# Recognition of a DUF3144 protein by a helical minibinder

The target, a DUF3144 domain-containing protein from Gammaproteobacteria: MTDESTTTKKVEFSEVQDLAKRFIDLANEIKNEGRAPDAINGALMFASCIYATYSAAGNEGYLHDSGVAKVVEVYRRNLATLQKLKKAQSQTDTA

The starting design, a 64-residue minibinder: PSAAEIAEAAAYDAFFNGGYDRLEELLAELEASGDDSPEILAVKELIRKMLQGYKDLLDEMNNQ

Predicted starting complex, target first:
């Protein structure tokens, strides 16, 4: 009923950022309990796959190959950006 | 749609498609335009918050 006029604005993007912080905080709590970082990352990736499907599939309940590729590409771009930012921090520290 | 609405839509598109570099470009374009209307100022601030979000997530990783 609400897909006819989507004048989405600013606040929803900051909610995404806040949610990401909450997930990272939880992952760090689990790490501090002694759980292995590899296990935590694996769990996050499975959960992300489930929610990406839930979020993007719409009424069909699954993604076609092109939809899967699009989700993977967004993840790749964000991961690459993060590495670039971390590398820039390291180079600034050594300069 | 207004220039501000076009820019805002471009910012959201870039953000949700992993376009950090595009966000930087868009902000630079808006800053160079010299447009100080409240609508454009709000879009510039939105983009700055999107860019800062990446740094905030990095800081969260360090916040054990």
């Amino acid at each position: 009923m609400t897909d006819e006029s989507t004048t989405t604005k600013k606040v929803e993007f900051s909610e995404v950022q806040d949610l990401a912080k909450r997930f990272i905080d939880l992952a760090n709590e689990i790490k501090n309990e002694g759980r292995a970082p590899d296990a935590i990352n694996g769990a996050l990736m499975f959960a992300s796959c489930i929610y990406a499907t839930y979020s993007a599939a719409g009424n069909e309940g699954y993604l076609h190959d092109s939809g899967v590729a699009k989700v993977v590409e967004v993840y790749r771009r964000n991961l690459a950006t993060l590495q670039k930012l971390k590398k820039a921090q390291s180079q600034t520290d050594t300069a | 749609p207004s220039a501000a609405e076009i820019a805002e839509a471009a910012a959201y598109d870039a953000f949700f498609n992993g376009g950090y570099d595009r966000l930087e470009e868009l902000l630079a374009e808006l800053e160079a335009s010299g447009d100080d209307s409240p609508e454009i100022l709000a879009v510039k601030e939105l983009i700055r918050k999107m860019l800062q979000g990446y740094k905030d997530l990095l800081d969260e990783m360090n916040n054990q």

The site lay mainly along two helical stretches of the target. One presented Phe13, Val16, Ala20 and Ile24, the other Thr81, Leu82 and Leu85, with polar and charged residues bordering both. All three binder helices reached this surface.

Every structure and outcome described here was computed, and none was tested in the laboratory. Each variant was made from, and compared with, the best design so far, called the reference.

## 1. Positions 15 and 57

Changing phenylalanine 15 to valine and leucine 57 to phenylalanine was expected to reduce affinity. Binder Phe15 had rested on target Phe13 and Val16, and binder Leu57 on target Ala20 and Ile24. The variant could not be placed reliably, so lost packing at one position and crowding at the other were only possibilities.

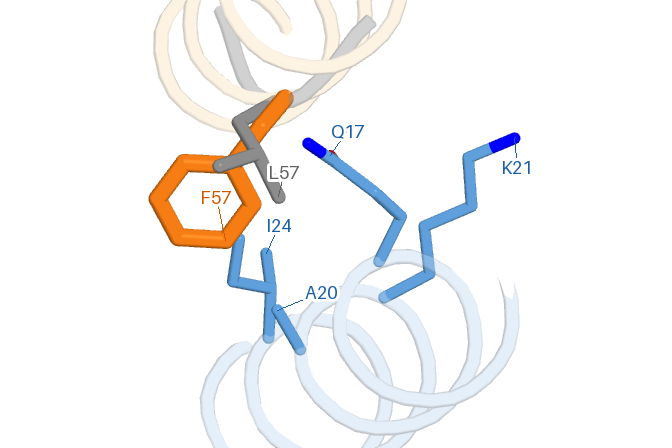
Leucine 57 to phenylalanine, overlaid on the reference pose, with the old side chain gray, the new orange, and target Gln17, Ala20, Lys21 and Ile24 blue. These views use one predicted model apiece and draw its polar contacts as dashes; the text follows the consensus of the predictions, so the two can differ.

## 2. Positions 17 and 61

With asparagine 17 to tyrosine and methionine 61 to isoleucine, the design was predicted to bind worse. Binder Asn17 had shared a backbone hydrogen bond with target Arg77, while binder Met61 grazed target Ile24 and Asn28. No dependable pose showed what replaced these contacts.

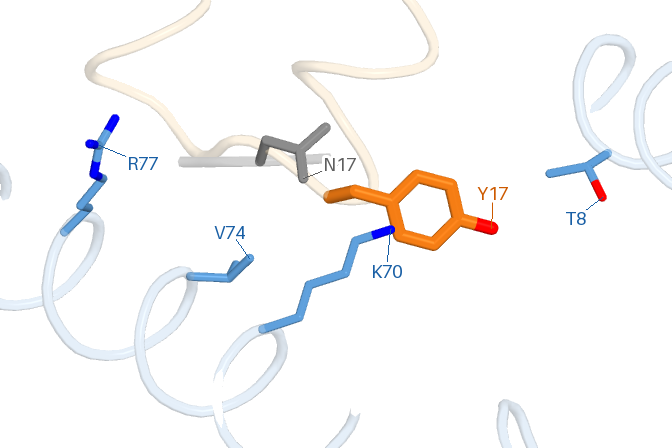
Asparagine 17 to tyrosine, with target Lys70, Val74 and Arg77.

## 3. Positions 18, 58 and 60

Glycine 18 to serine, leucine 58 to threonine and glutamate 60 to methionine were together expected to reduce affinity. Binder Leu58 had lain against target Leu82, Leu85 and Lys86. Shorter, more polar threonine might have covered that patch poorly, although the variant's placement was uncertain.

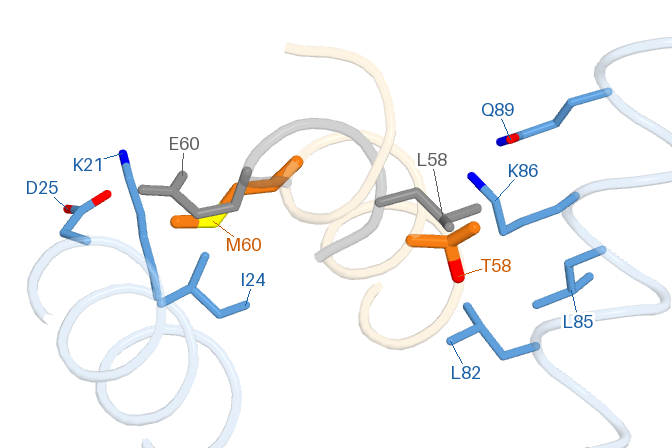
Leucine 58 to threonine and glutamate 60 to methionine, with target Lys21, Ile24, Leu82 and Leu85.

## 4. Positions 15, 53 and 58

A variant combining phenylalanine 15 to tryptophan, glycine 53 to tyrosine and leucine 58 to lysine was predicted to bind worse. Its pose was unresolved. Binder Gly53 had sat near target Gln17, perhaps leaving little room for a ring, and lysine brought charge to a largely nonpolar contact.

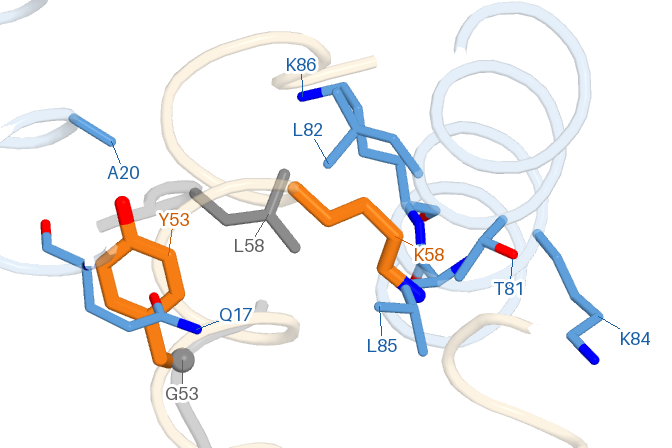
Leucine 58 to lysine and glycine 53 to tyrosine, overlaid on the reference pose, with target Gln17, Leu82 and Leu85.

## 5. Positions 12, 20 and 58

Changing tyrosine 12 to glutamate, tyrosine 20 to aspartate and leucine 58 to methionine was expected to reduce affinity. Tyr20, on the binder's second helix, had covered target Thr81 and Leu85. A small carboxylate seemed a poor substitute, but with three changes and no reliable pose the cause stayed open.

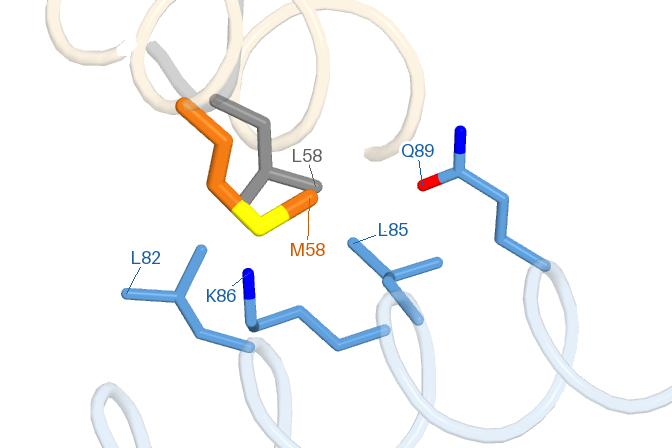
Leucine 58 to methionine, with target Leu82, Leu85 and Lys86.

## 6. Positions 17 and 53

Asparagine 17 to isoleucine, paired with glycine 53 to alanine, gave a variant predicted to bind worse. The changes put a branched side chain where the binder had met target Arg77, and a methyl group where it had brushed target Gln17. The complex was too uncertain to implicate either.

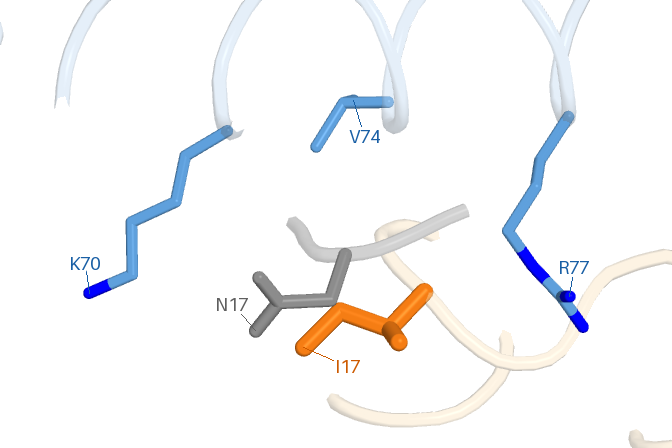
Asparagine 17 to isoleucine, with target Lys70, Val74 and Arg77.

## 7. Positions 54 and 57

Tyrosine 54 to isoleucine and leucine 57 to arginine were expected to reduce affinity. Binder Tyr54 had hydrogen-bonded to target Asn78, which an isoleucine side chain cannot do. Arginine also seemed ill suited to nonpolar target Ala20 and Ile24, though no trustworthy pose emerged.

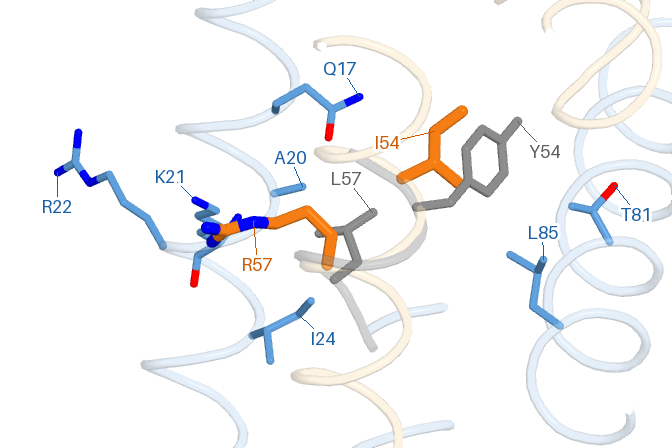
Leucine 57 to arginine and tyrosine 54 to isoleucine, overlaid on the reference pose, with target Ala20, Ile24, Thr81 and Leu85.

## 8. Positions 15 and 60

Phenylalanine 15 to tyrosine and glutamate 60 to arginine were expected to enhance affinity, and both were carried forward. Binder Glu60 had faced the like charge of target Asp25. Arginine formed a salt bridge there and still lay against target Lys21 and Ile24, plausibly outweighing repulsion from that lysine. Binder Tyr15 kept the earlier ring's contacts. Elsewhere, binder Phe16 reached target Val11, and binder Gly53 gained a backbone hydrogen bond to target Gln17.

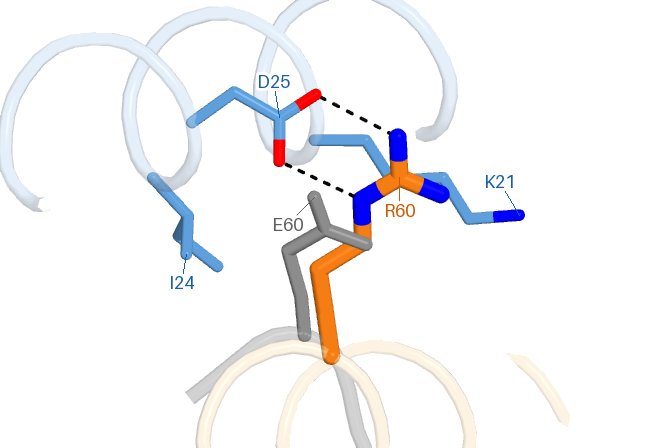
Glutamate 60 to arginine, with target Lys21, Ile24 and Asp25.

## 9. Positions 17 and 46

With asparagine 17 to glutamine and leucine 46 to valine, the variant was predicted to bind far worse than the new reference. Binder Asn17 had met target Val74 and Arg77, whereas binder Leu46 only skimmed target Phe13. Glutamine keeps the amide but lengthens its reach, so geometry may have mattered; no reliable pose confirmed this.

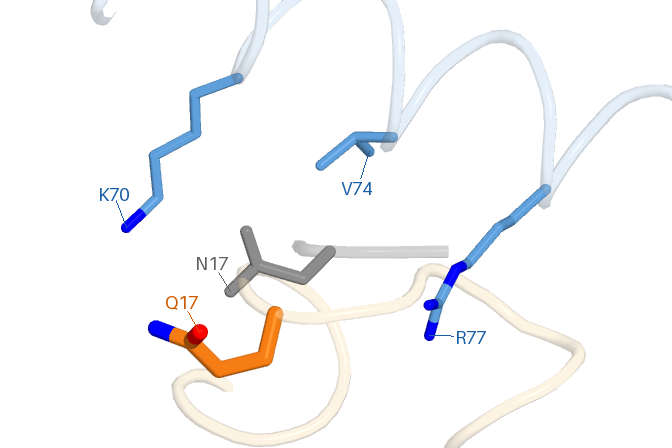
Asparagine 17 to glutamine, with target Lys70, Val74 and Arg77.

## 10. Positions 58 and 60

Changing leucine 58 to phenylalanine and arginine 60 to serine was expected to reduce affinity. The ring stayed on target Leu82 and Leu85, trading target Lys86 for Thr81. Serine lost the salt bridge to target Asp25 and scarcely reached target Lys21. That was a likely cost, despite a new hydrogen bond from binder Asn62 to target Lys86.

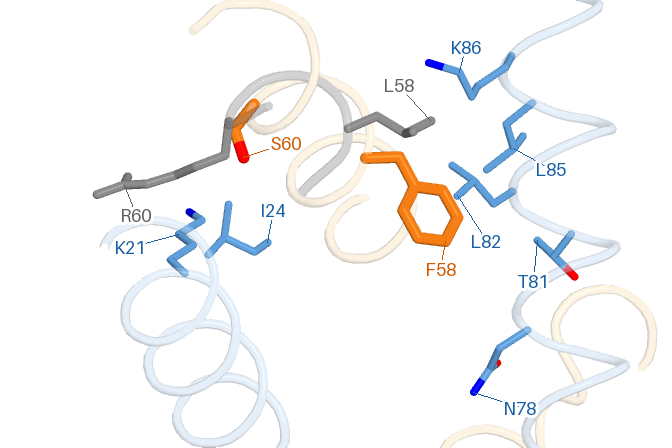
Leucine 58 to phenylalanine and arginine 60 to serine, with target Lys21, Thr81, Leu82 and Leu85.

## 11. Positions 49, 55 and 57

The variant carrying lysine 49 to arginine, lysine 55 to glutamate and leucine 57 to alanine was predicted to bind far worse. Binder Leu57 had spanned target Gln17, Ala20, Lys21 and Ile24; alanine merely brushed the last, probably leaving a gap. Binder Glu55 also made less contact with target Leu85 than lysine had, although binder Arg49 gained a backbone hydrogen bond to target Gln17.

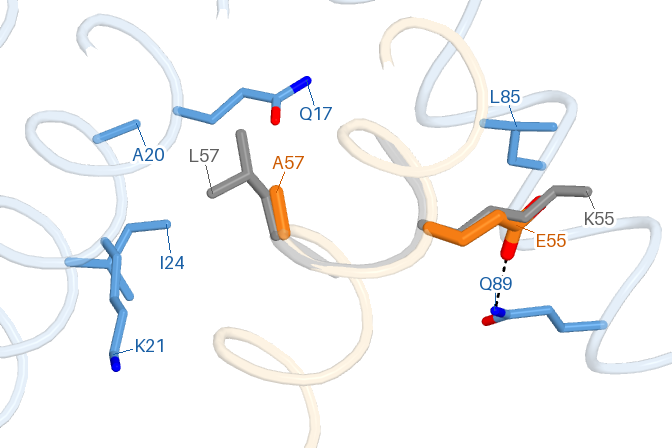
Leucine 57 to alanine and lysine 55 to glutamate, with target Ala20, Ile24, Leu85 and Gln89.

## 12. Positions 9 and 17

Alanine 9 to aspartate and asparagine 17 to glutamate were expected to reduce affinity sharply. Binder Ala9 had no lasting target contact, but aspartate can destabilize a helix. Glutamate might have seemed a natural partner for target Arg77, yet the variant could not be positioned with confidence.

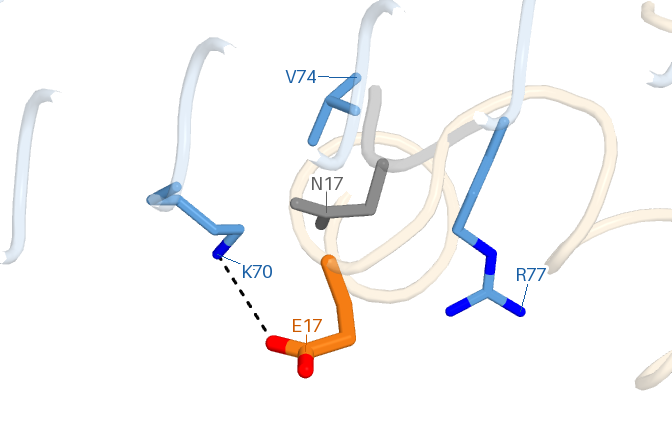
Asparagine 17 to glutamate, with target Lys70, Val74 and Arg77.

## 13. Positions 12, 19 and 51

With tyrosine 12 to glutamate, glycine 19 to aspartate and leucine 51 to methionine, the variant was predicted to bind better and became the reference. Binder Glu12 replaced glancing contacts with a salt bridge to target Lys10, though it lay near the target's own Glu12. The other changed residues made little or no contact. Binder Tyr15 left target Val16 and hydrogen-bonded to target Gln17, while binder Tyr54 added packing against target Asn78 and Leu82. The same glutamate had appeared in variant 5, suggesting that its companions mattered.

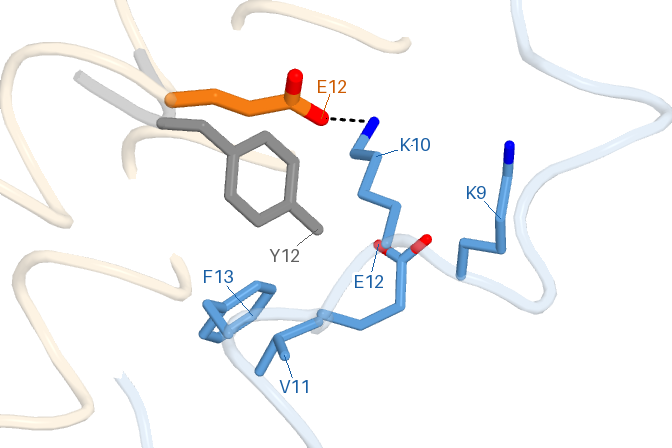
Tyrosine 12 to glutamate, with target Lys10, Val11, Glu12 and Phe13.

## 14. Positions 15 and 46

Tyrosine 15 to leucine and leucine 46 to phenylalanine were expected to reduce affinity. Binder Leu15 still touched target Phe13 but lacked the hydrogen bond to target Gln17. Binder Phe46 and Lys49 no longer rested on target Phe13, and binder Tyr54 lost its hold on target Asn78, suggesting a wider shift.

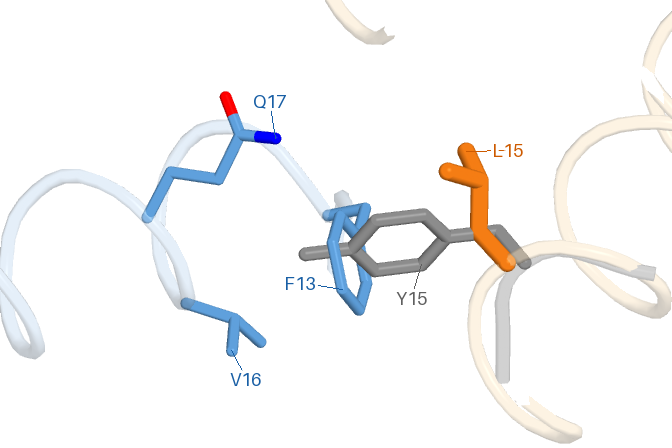
Tyrosine 15 to leucine, with target Phe13, Val16 and Gln17.

## 15. Positions 54 and 63

Changing tyrosine 54 to phenylalanine and asparagine 63 to serine gave a design predicted to bind worse. Without its hydroxyl, the ring stayed on target Thr81 and Leu82 but lost its hydrogen bond to target Asn78 and some packing. Binder position 63 made no steady contact either way, making the hydroxyl the likelier explanation.

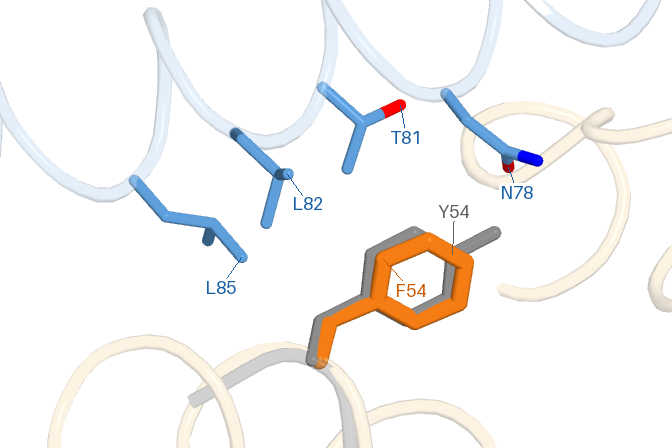
Tyrosine 54 to phenylalanine, with target Asn78, Thr81, Leu82 and Leu85.

## 16. Positions 22 and 46

Arginine 22 to leucine and leucine 46 to methionine were expected to enhance affinity, and both were kept. Binder position 22 stayed clear of the target, while methionine, like leucine, lay against target Phe13. Binder Phe16 now joined it there, and binder Met50 gained a backbone hydrogen bond to target Gln17. Methionine's flexibility may have helped, but the changed residues' own contacts did not explain the gain.

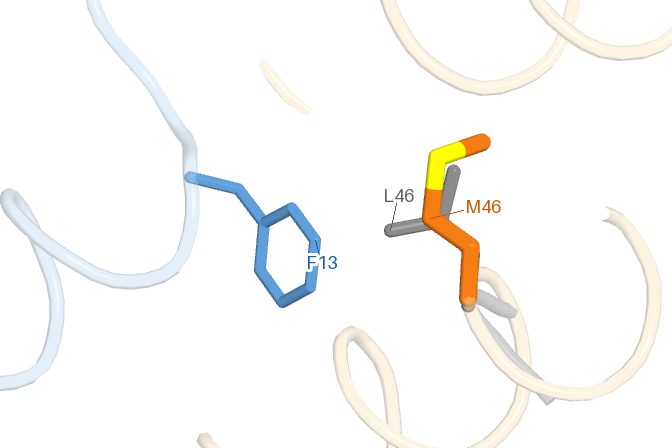
Leucine 46 to methionine, with target Phe13.

## 17. Positions 57 and 58

After leucine 57 to phenylalanine and leucine 58 to asparagine, the design was predicted to bind far worse. These adjacent binder leucines had bridged the site, one reaching target Ala20 and Ile24, the other target Leu82 and Leu85. Added bulk and polarity may have spoiled that fit, though no credible pose was found.

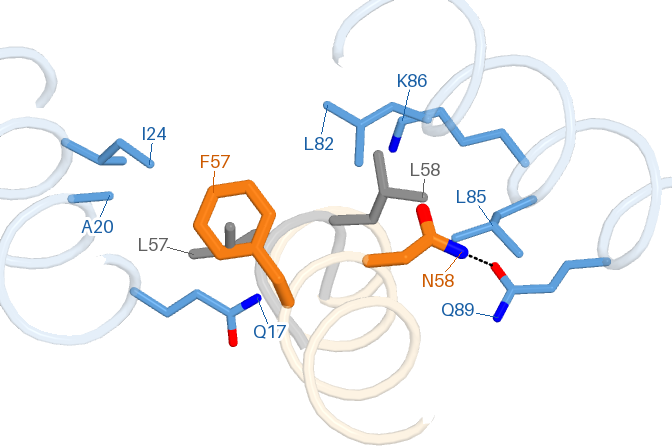
Leucine 57 to phenylalanine and leucine 58 to asparagine, with target Ala20, Ile24, Leu82 and Leu85.

## 18. Positions 12 and 61

Glutamate 12 to aspartate and methionine 61 to glutamine were expected to enhance affinity, and both were retained. The shorter acid kept the salt bridge to target Lys10 while avoiding target Glu12. Glutamine exchanged packing on target Ile24 for a hydrogen bond to target Asn28. Either could have helped, as could a new salt bridge between binder Glu24 and target Lys84.

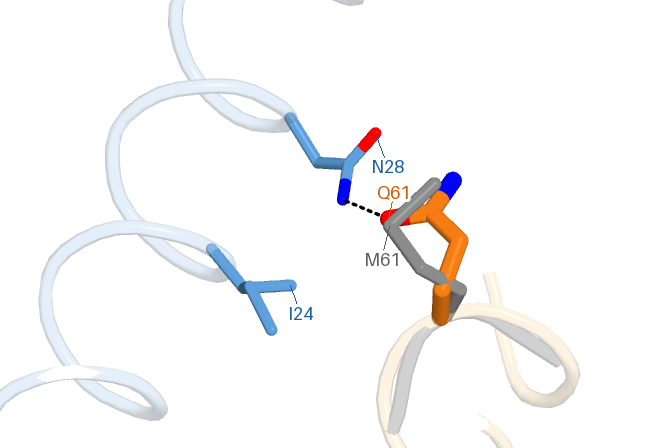
Methionine 61 to glutamine, with target Ile24 and Asn28.

## The resulting design

Variant 18 was the best overall, predicted to bind far better than the starting design: PSAAEIAEAAADDAYFNGDYDLLEELLAELEASGDDSPEILAVKEMIRKMMQGYKDLLDRQNNQ

It differed from the start in carrying Asp12, Tyr15, Asp19, Leu22, Met46, Met51, Arg60 and Gln61.

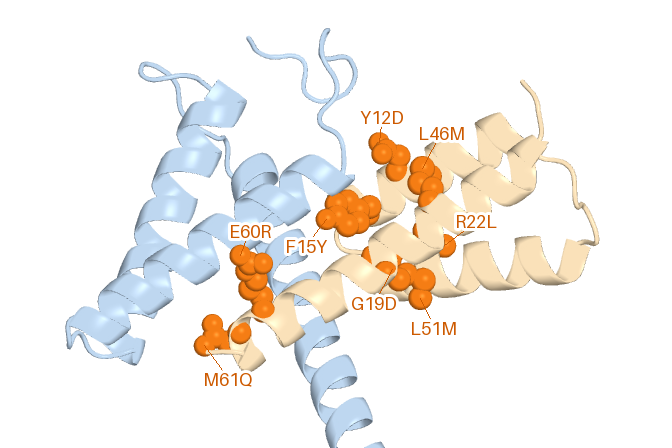
The final complex, with the target pale blue, the binder pale orange, and side chains that differ from the start as orange spheres.

## What the predictions favored

The predictions favored a nonpolar center. Binder Tyr15, Phe16, Met46 and Met50 gathered around target Phe13, binder Leu57 covered target Ala20 and Ile24, and binder Tyr20, Tyr54 and Leu58 shared the patch at target Thr81, Leu82 and Leu85. Tyrosine suited binder positions 15 and 54, where it also hydrogen-bonded to target Gln17 and Asn78, respectively.

Around that center they favored matched polar groups on the binder: a short acid at 12 for target Lys10, arginine at 60 for target Asp25, glutamine at 61 for target Asn28, and asparagine at 17 beside target Arg77.

Because changes always came in groups, preferences at single positions remained inferences. Within that limit, the predictions argued against replacing binder Asn17, altering the size or polarity of binder Leu57 and Leu58, or giving up the binder's tyrosines at 15 and 54.